Interviewer: What stands out at this site on Gll2299, a protein from Gloeobacter?

Designer: A phenylalanine in a loop, with acidic residues nearby. Everything I say about structure and binding comes from prediction, not measurement.

Interviewer: The target sequence is: MEPDFSQPTFPPQGAAAELERAAHGLLFPSETDAPFEAFEWPVFELNPEQLLENTGHPPDMAVSALDLDAFFAPACREADWQEPRQRATAQRFQALLGTLKNALDEIKVYRVGGVEADVYIVGLNQEGTLSGLKTRIVET

The starting binder, an 80-residue minibinder, is: QSEEYRREMRRNAREVHRQMSRKYGPSQQLGRDLLTFFRAVRAAGLHLSLPELAEGFAVFLARARAARARARSGLHRHRQ

Backbone model:
Amino acid sequence: MEPDFSQPTFPPQGAAAELERAAHGLLFPSETDAPFEAFEWPVFELNPEQLLENTGHPPDMAVSALDLDAFFAPACREADWQEPRQRATAQRFQALLGTLKNALDEIKVYRVGGVEADVYIVGLNQEGTLSGLKTRIVET
Amino acid sequence: QSEEYRREMRRNAREVHRQMSRKYGPSQQLGRDLLTFFRAVRAAGLHLSLPELAEGFAVFLARARAARARARSGLHRHRQ
């Protein structure tokens, strides 16, 4: 098998690089749209206290857990009356959710803040450290 | 490498990290040093017990800290 020299060859990359590519250009919908930022942290387990420390939030900030599938469900929903662009975006979110589940184990979704909140989708990569995606939401 | 080996190594890394965080205080550098150590163990295909991993990491960490301290001392002398 000969390599394909017609496209650039990128070095192997970890879960965070894979997630960054999968989420590139997507905006998570809430009252404002926000991009995703991939991350990798040199820690081997996470609890709310460690989350706040690793992200630079005040230690007494509100942290709540969300269900992964429920968090993505509105973005993944397709309906017959959606414009083609809306359906394509929903399909990209479906693919992103699949990439998350394939790349990470023990995925947790943490919501940090109140009406305006940071959302961290974090799980264990193959090396046992934490990787994931950050986005931001506004809810009323 | 087998799925069981990977799961075991992740559990062991977490436990060694807990032990060393209690001893030296948590820090991102400690986590990076641990990751470097466990990558080397995995690359060598070694099947070490938790005590052997903890002992091996302690030696690795002492060497890494000493090397960083020597680099800081050398830089300090260069400034004066």
């Amino acid at each position: 098998m000969e390599p394909d020299f017609s496209q650039p060859t990128f070095p192997p990359q970890g879960a965070a690089a894979e997630l960054e590519r999968a989420a590139h250009g997507l905006l998570f919908p809430s009252e404002t749209d926000a991009p995703f930022e991939a991350f990798e942290w040199p820690v081997f387990e996470l609890n709310p206290e460690q989350l706040l420390e690793n992200t630079g939030h005040p230690p007494d900030m509100a942290v709540s857990a969300l269900d992964l599938d429920a968090f993505f469900a509105p973005a993944c929903r397709e309906a017959d009356w959606q414009e083609p662009r809306q359906r394509a975006t929903a399909q990209r979110f479906q693919a992103l959710l699949g990439t998350l589940k394939n790349a990470l184990d023990e995925i947790k979704v943490y919501r940090v803040g109140g009406v305006e909140a940071d959302v961290y989708i974090v799980g264990l990569n193959q090396e046992g450290t934490l990787s994931g995606l950050k986005t931001r939401i506004v809810e009323t | 490498q087998s799925e069981e080996y990977r799961r075991e190594m992740r559990r062991n890394a977490r436990e060694v990290h807990r032990q060393m965080s209690r001893k030296y205080g948590p820090s991102q550098q400690l986590g990076r040093d641990l990751l470097t150590f466990f990558r080397a163990v995995r690359a060598a295909g070694l099947h070490l017990s938790l005590p052997e991993l903890a002992e091996g990491f302690a030696v690795f960490l002492a060497r890494a800290r000493a090397a960083r301290a020597r680099a800081r001392s050398g830089l300090h002398r260069h400034r004066q």

That phenylalanine is the target's Phe44. Does valine in place of the binder's Leu34 reduce affinity?

Designer: No, it is predicted to raise it. Both side chains rest against Phe44 from the binder's second helix, so the shorter one may simply fit better. This becomes the working design.

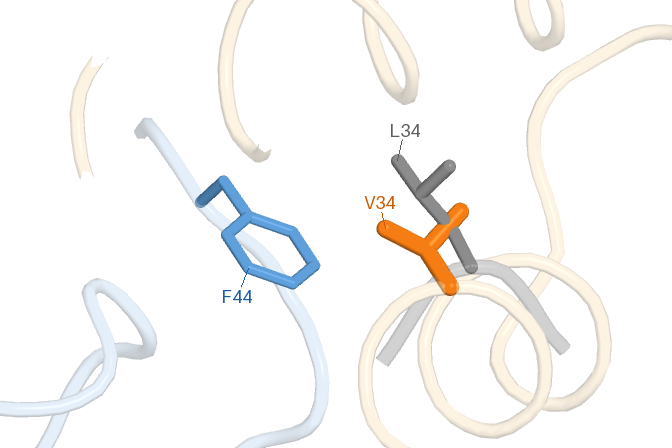
Valine in place of Leu34 beside the target's Phe44, with the old side chain gray, the new orange and target residues blue. These views use one predicted model apiece and draw its polar contacts as dashes; the discussion ignores those that don't recur across predictions.

Interviewer: Is lysine in place of Ala13 harmful or helpful?

Designer: Harmful, the predictions suggest. From the first helix, lysine keeps alanine's contact with the target's Phe44 and adds a hydrogen bond to the Glu127 backbone. But the binder's Arg10, while gaining the target's Leu124, loses Glu127 and its hydrogen bond to the Asn125 backbone. Lysine may crowd its neighbour, so alanine stays.

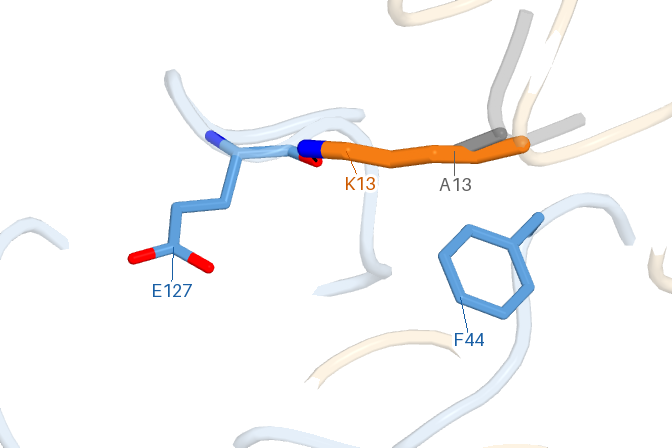
Lysine in place of Ala13, with the target's Phe44 and Glu127.

Interviewer: Which way do leucine in place of Val34 and glutamine in place of Ala40 together shift affinity?

Designer: Downward; predicted affinity drops. Leucine still meets the target's Phe44, and neither residue at binder position 40 makes steady contact. The binder shifts, bringing its Phe60 against the target's Phe5. Leucine's earlier showing could explain the drop, but glutamine's share is unknown. Neither is kept.

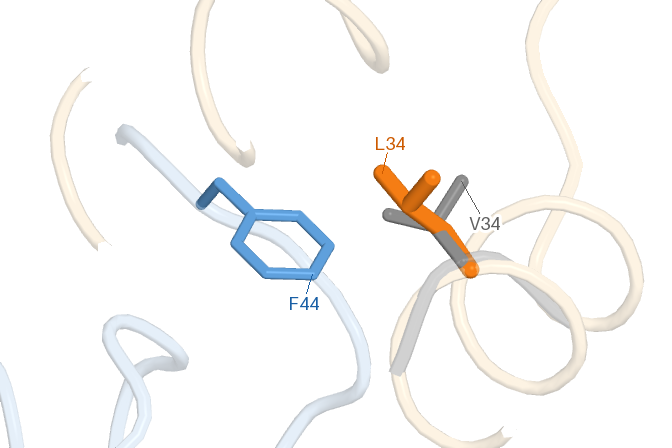
Leucine in place of Val34 by the target's Phe44, with the old binder overlaid on the new pose.

Interviewer: Do lysine in place of Ala13 and isoleucine in place of Val34 make a weaker binder?

Designer: Yes, weaker in the model. Both touch the target's Phe44, and lysine adds a salt bridge and a backbone hydrogen bond with Glu127. Yet the binder's Arg10 again loses the target's Asn125 and Glu127, its Leu35 trades Glu127 for Phe44, and its Glu3 nears the target's like-charged Asp105. Those costs may outweigh the gains. Both are dropped.

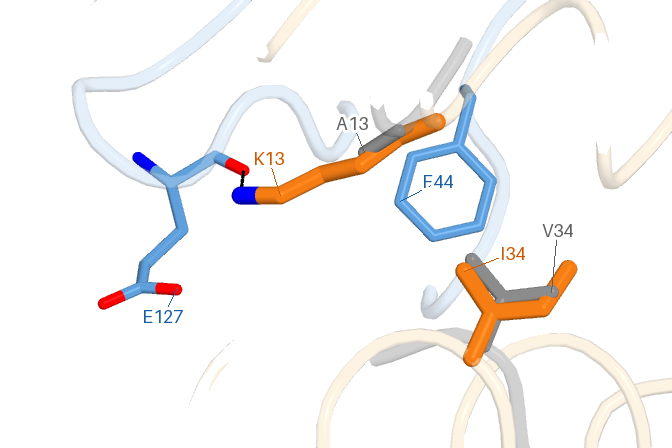
Lysine in place of Ala13 and isoleucine in place of Val34, with the target's Phe44 and Glu127.

Interviewer: Does tyrosine in place of Leu35 make the association less stable?

Designer: Yes, it is expected to be far less stable. Leucine, in the second helix, lies against the target's Glu127 and Thr129. The mutant has no reliable placement, perhaps because the ring is too bulky there. Leucine stays.

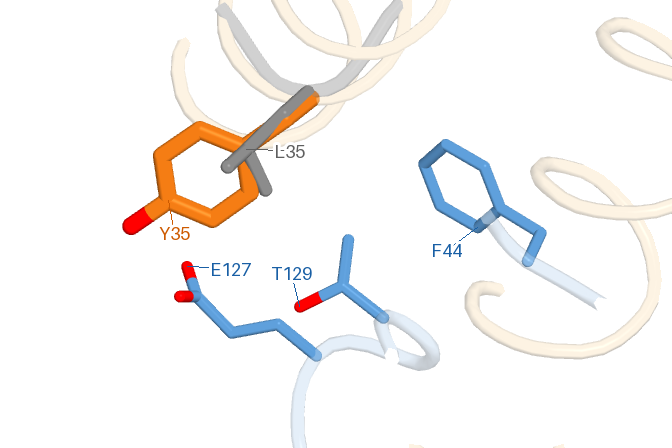
Tyrosine in place of Leu35, overlaid on the earlier pose, with the target's Phe44, Glu127 and Thr129.

Interviewer: Does methionine in place of Arg18 reduce affinity?

Designer: Yes, the prediction falls sharply. Arginine forms a salt bridge from the first helix to the target's Glu45, while methionine makes no lasting contact. The missing charge is the likely cause, and arginine remains.

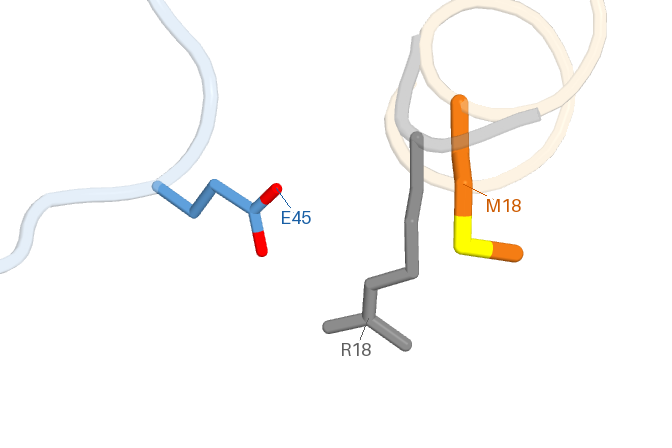
Methionine in place of Arg18, with the target's Glu45.

Interviewer: Does proline in place of Arg6 harm or help?

Designer: It harms predicted binding. Arginine only grazes the target's Gln126, and proline loses even that. The binder's Arg42 also loses its salt bridge to the target's Glu127. Proline lacks the backbone hydrogen-bond donor a helix needs, so it may unsettle the first helix. It is discarded.

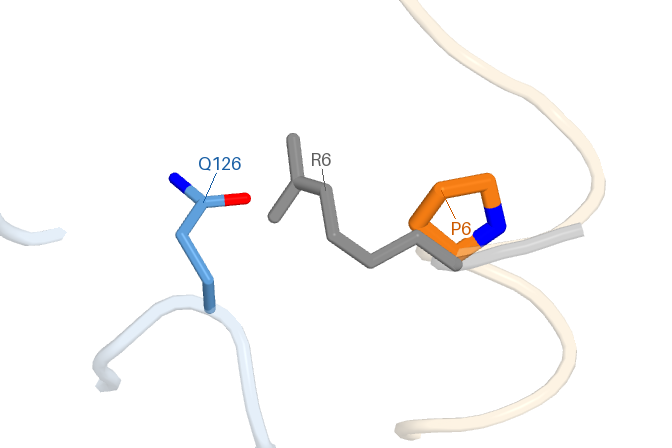
Proline in place of Arg6, with the target's Gln126.

Interviewer: Which way does isoleucine in place of Val34, on its own, move affinity?

Designer: Down, by the model. It still touches the target's Phe44, but the binder's Arg14 loses its hydrogen bond to that residue's backbone and picks up the target's Leu124. Valine stays, having outdone both leucine and isoleucine, which suggests limited room.

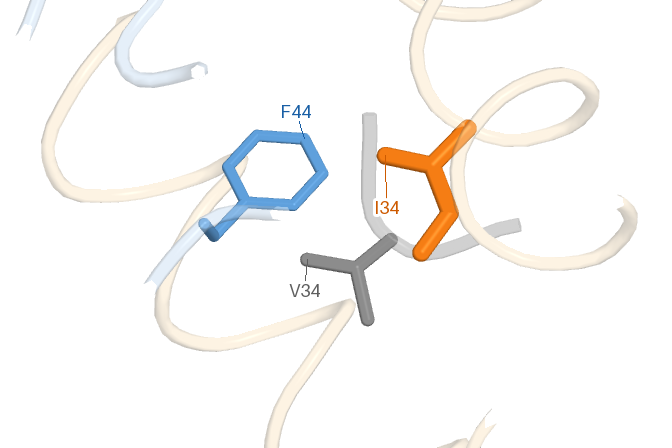
Isoleucine in place of Val34, with the target's Phe44.

Interviewer: Does glutamate in place of Arg32 weaken the binder?

Designer: Yes, it is modelled as weaker. Both lean on the target's Pro42 from the second helix, so contacts don't explain it. Negative charge may be unwelcome near this acidic surface. Arginine stays.

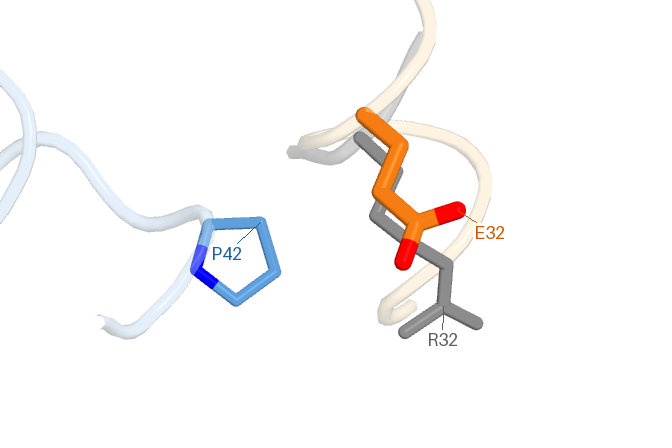
Glutamate in place of Arg32, with the target's Pro42.

Interviewer: Do phenylalanine in place of Arg14 and histidine in place of Arg39 destabilize the association?

Designer: Yes, greatly, as predicted here. The binder's Arg14 touches the target's Phe44, hydrogen-bonds to its backbone and pairs with Glu106, while the binder's Arg39 pairs with Glu127. The mutant finds no dependable pose. Either lost salt bridge could matter, and neither replacement is kept.

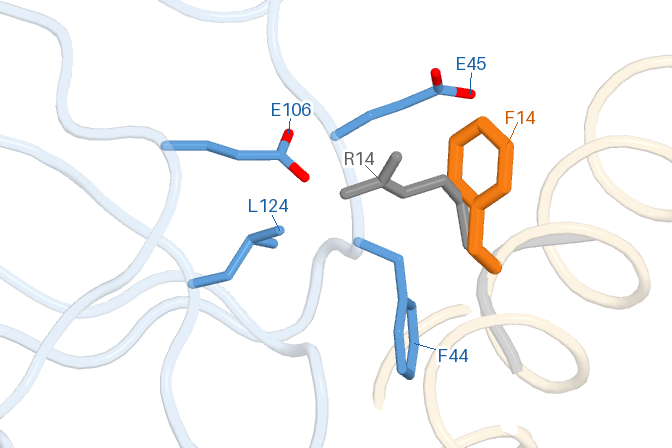
Phenylalanine in place of Arg14, overlaid on the earlier pose, with the target's Phe44, Glu45, Glu106 and Leu124.

Interviewer: Do tyrosine in place of His17 and histidine in place of Gln28 reduce affinity?

Designer: No, computed affinity rises. In the first helix, His17 touches only the target's Phe44, whereas tyrosine spans Val43, Phe44 and Glu45. In the second, histidine keeps glutamine's contact with the target's Pro42 and adds packing and a hydrogen bond with Asn54. The binder's Pro26 reaches the target's Gln50, though Arg14 loses its backbone hydrogen bond. Broader coverage probably helps, but I can't divide the credit. Both join the working design.

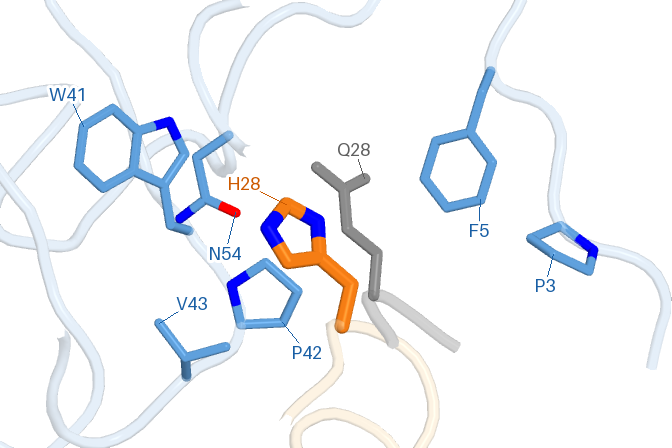
Histidine in place of Gln28, with target residues including Pro42, Val43 and Asn54.

Interviewer: Is isoleucine in place of Arg32 harmful or helpful?

Designer: Harmful, going by the prediction. Contact with the target's Pro42 persists, and the binder's Arg14 gains the target's Leu124, so contacts offer little explanation. Isoleucine and glutamate both give up positive charge and length, either of which may matter. Arginine remains.

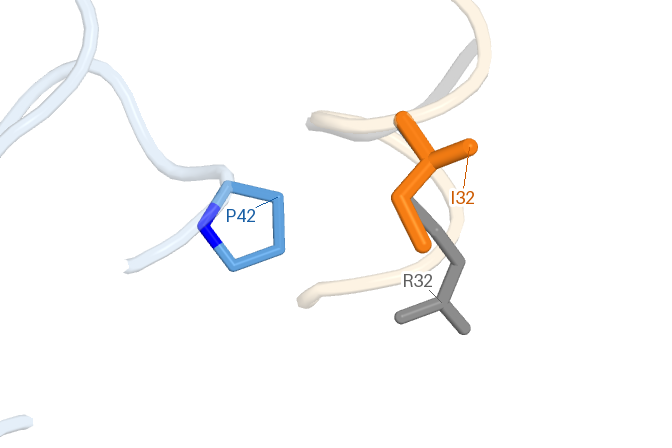
Isoleucine in place of Arg32, with the target's Pro42.

Interviewer: In which direction does tyrosine in place of Arg10 shift affinity?

Designer: Steeply downward, the model says. From the first helix, arginine forms a salt bridge with the target's Asp105, hydrogen-bonds to the Asn125 backbone and lies along Gln126, Glu127 and Gly128. Tyrosine manages only a hydrogen bond to Asp105 and contact with Gly128. Elsewhere, the binder's Arg6 settles against the target's Gln126, but Tyr17 loses Glu45 and His28 stops packing against Asn54. Arginine's charge and reach seem important, so it stays.

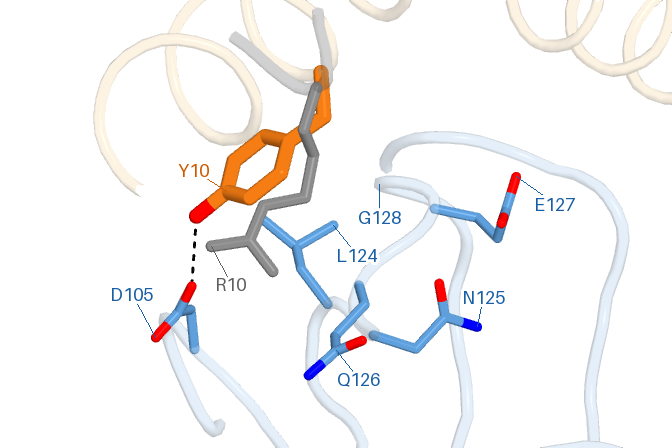
Tyrosine in place of Arg10, with the target's Asp105 and the stretch from Leu124 to Gly128.

Interviewer: Does methionine in place of Leu35 make a weaker binder?

Designer: Yes, a weaker one is predicted. Methionine keeps the target's Thr129 but exchanges Glu127 for Pro42 and Phe44. Since tyrosine also fares worse, leucine's compact, branched shape may suit this spot best. It is retained.

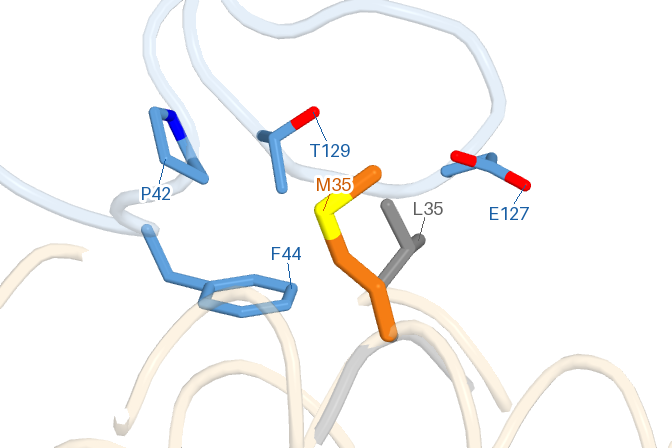
Methionine in place of Leu35, with the old binder overlaid on the new pose and the target's Pro42, Phe44, Glu127 and Thr129.

Interviewer: Does proline in place of Gly31 make the association less stable?

Designer: Yes, far less stable in the model. Glycine just brushes the target's Pro42 and Phe44, and the mutant cannot be placed with confidence. Proline may distort the second helix or crowd that loop. Glycine stays.

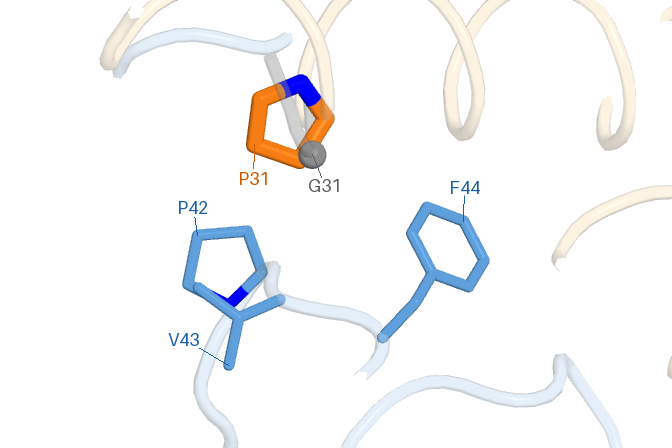
Proline in place of Gly31, with the target's Pro42, Val43 and Phe44.

Interviewer: Do phenylalanine in place of Tyr17 and asparagine in place of Arg39 reduce affinity?

Designer: Yes, predicted affinity drops a long way. Phenylalanine keeps the target's Val43 and Phe44 but loses Glu45. Asparagine only skims the target's Glu127, where arginine forms a salt bridge, and the binder's Arg42 loses its bridge there too. Arg14 regains its backbone hydrogen bond. The missing hydroxyl or the missing charge could be responsible, and both replacements are dropped.

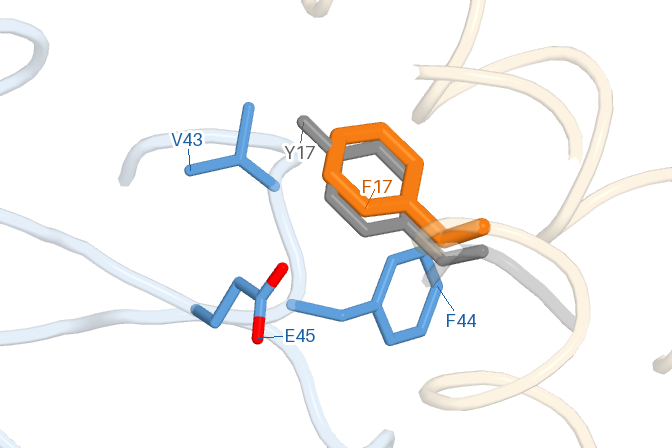
Phenylalanine in place of Tyr17, with the target's Val43, Phe44 and Glu45.

Interviewer: Is phenylalanine in place of Arg14, alone, harmful or helpful?

Designer: Very harmful, by prediction. Arginine rests on the target's Phe44 while pairing with Glu106, and the mutant has no trustworthy pose. A ring could offer packing but no charge, which may be why this replacement is so damaging even alone. Arginine stays.

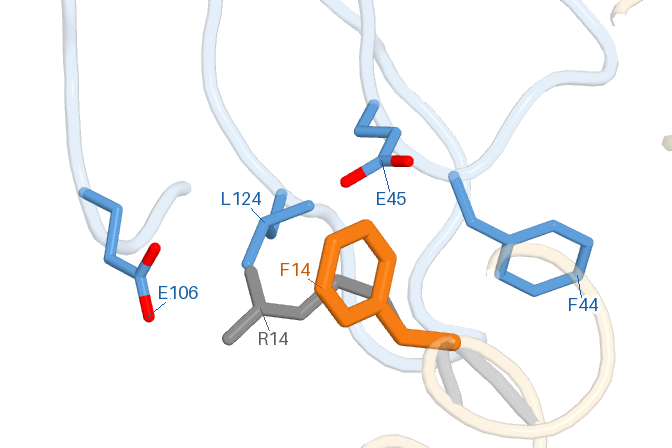
Phenylalanine in place of Arg14, overlaid on the earlier pose, with the target's Phe44, Glu45, Glu106 and Leu124.

Interviewer: Which way does methionine in place of Arg18 shift affinity in the current working design?

Designer: Far downward again, as computed. Methionine now touches the target's Glu45 but cannot form the salt bridge. The binder's Arg14 and Leu35 gain interactions with the target's Phe44, while its Pro26 and His28 lose packing against Gln50 and Asn54. Contact seems no substitute for charge here, so arginine remains.

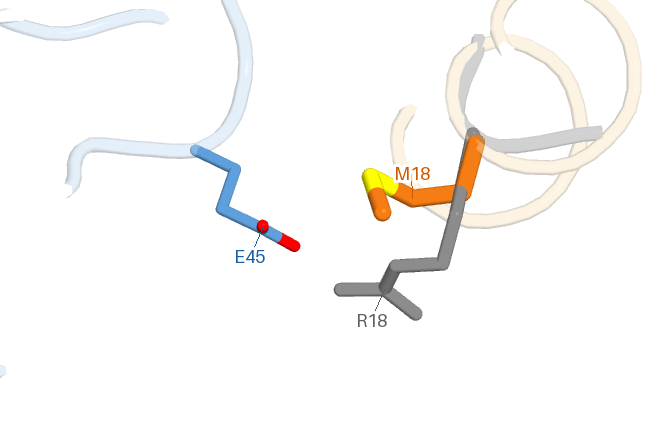
Methionine in place of Arg18 by the target's Glu45, with the old binder overlaid on the new pose.

Interviewer: Does tyrosine in place of Pro26 make a weaker binder?

Designer: No, a stronger one is expected. From a binder loop, proline touches only the target's Gln50. Tyrosine keeps that, reaches Val43 and hydrogen-bonds to Asn54. The binder's Leu35 gains the target's Phe44, while His28 stops packing against Asn54 but keeps its hydrogen bond. A large ring with a polar tip seems to suit this partly polar edge. It is kept.

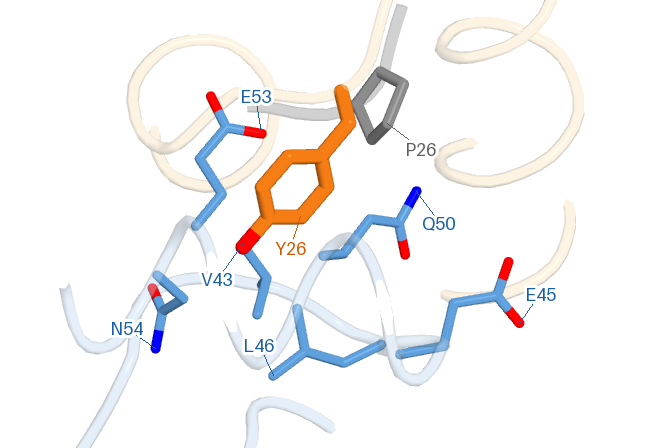
Tyrosine in place of Pro26, with target residues including Val43, Gln50 and Asn54.

Interviewer: Which design is best overall?

Designer: That one, carrying Tyr17, Tyr26, His28 and Val34. It is predicted to bind far better than the starting binder, with a confidently modelled interface. Its sequence is: QSEEYRREMRRNAREVYRQMSRKYGYSHQLGRDVLTFFRAVRAAGLHLSLPELAEGFAVFLARARAARARARSGLHRHRQ

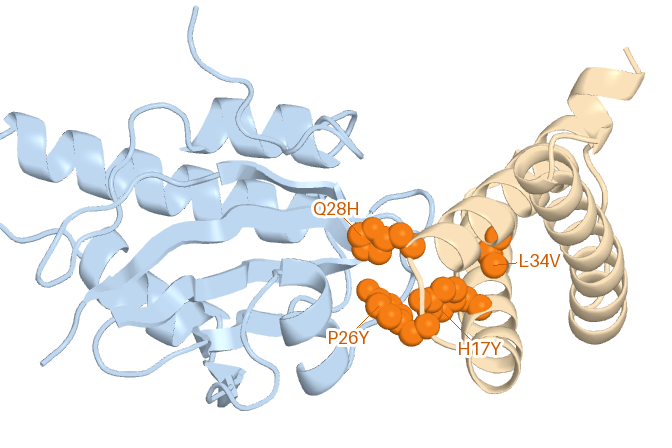
The final complex, with the target pale blue, the binder pale orange and the side chains changed from the start as orange spheres.

Interviewer: What does this target want from a binder?

Designer: The predictions favor a snug fit around the target's Phe44, with small Ala13, compact Val34, branched Leu35 and the long side chain of Arg14. They favor arginines facing the target's acids: Arg10 for Asp105, Arg14 for Glu106 and Arg18 for Glu45. The binder's Arg39 and Arg42 pair with Glu127, though neither is replaced alone, and its Arg32 is preferred against the target's Pro42.

They also favor polar rings that extend the interface: Tyr26 toward the target's Val43, Gln50 and Asn54, and, as a pair, Tyr17 across Val43 to Glu45 with His28 at Pro42 and Asn54.

They argue against removing those arginines' charges, adding bulk at binder positions 13, 34 or 35, and putting proline in the helices at 6 or 31. A new contact is not enough, especially when it comes at a neighbour's expense.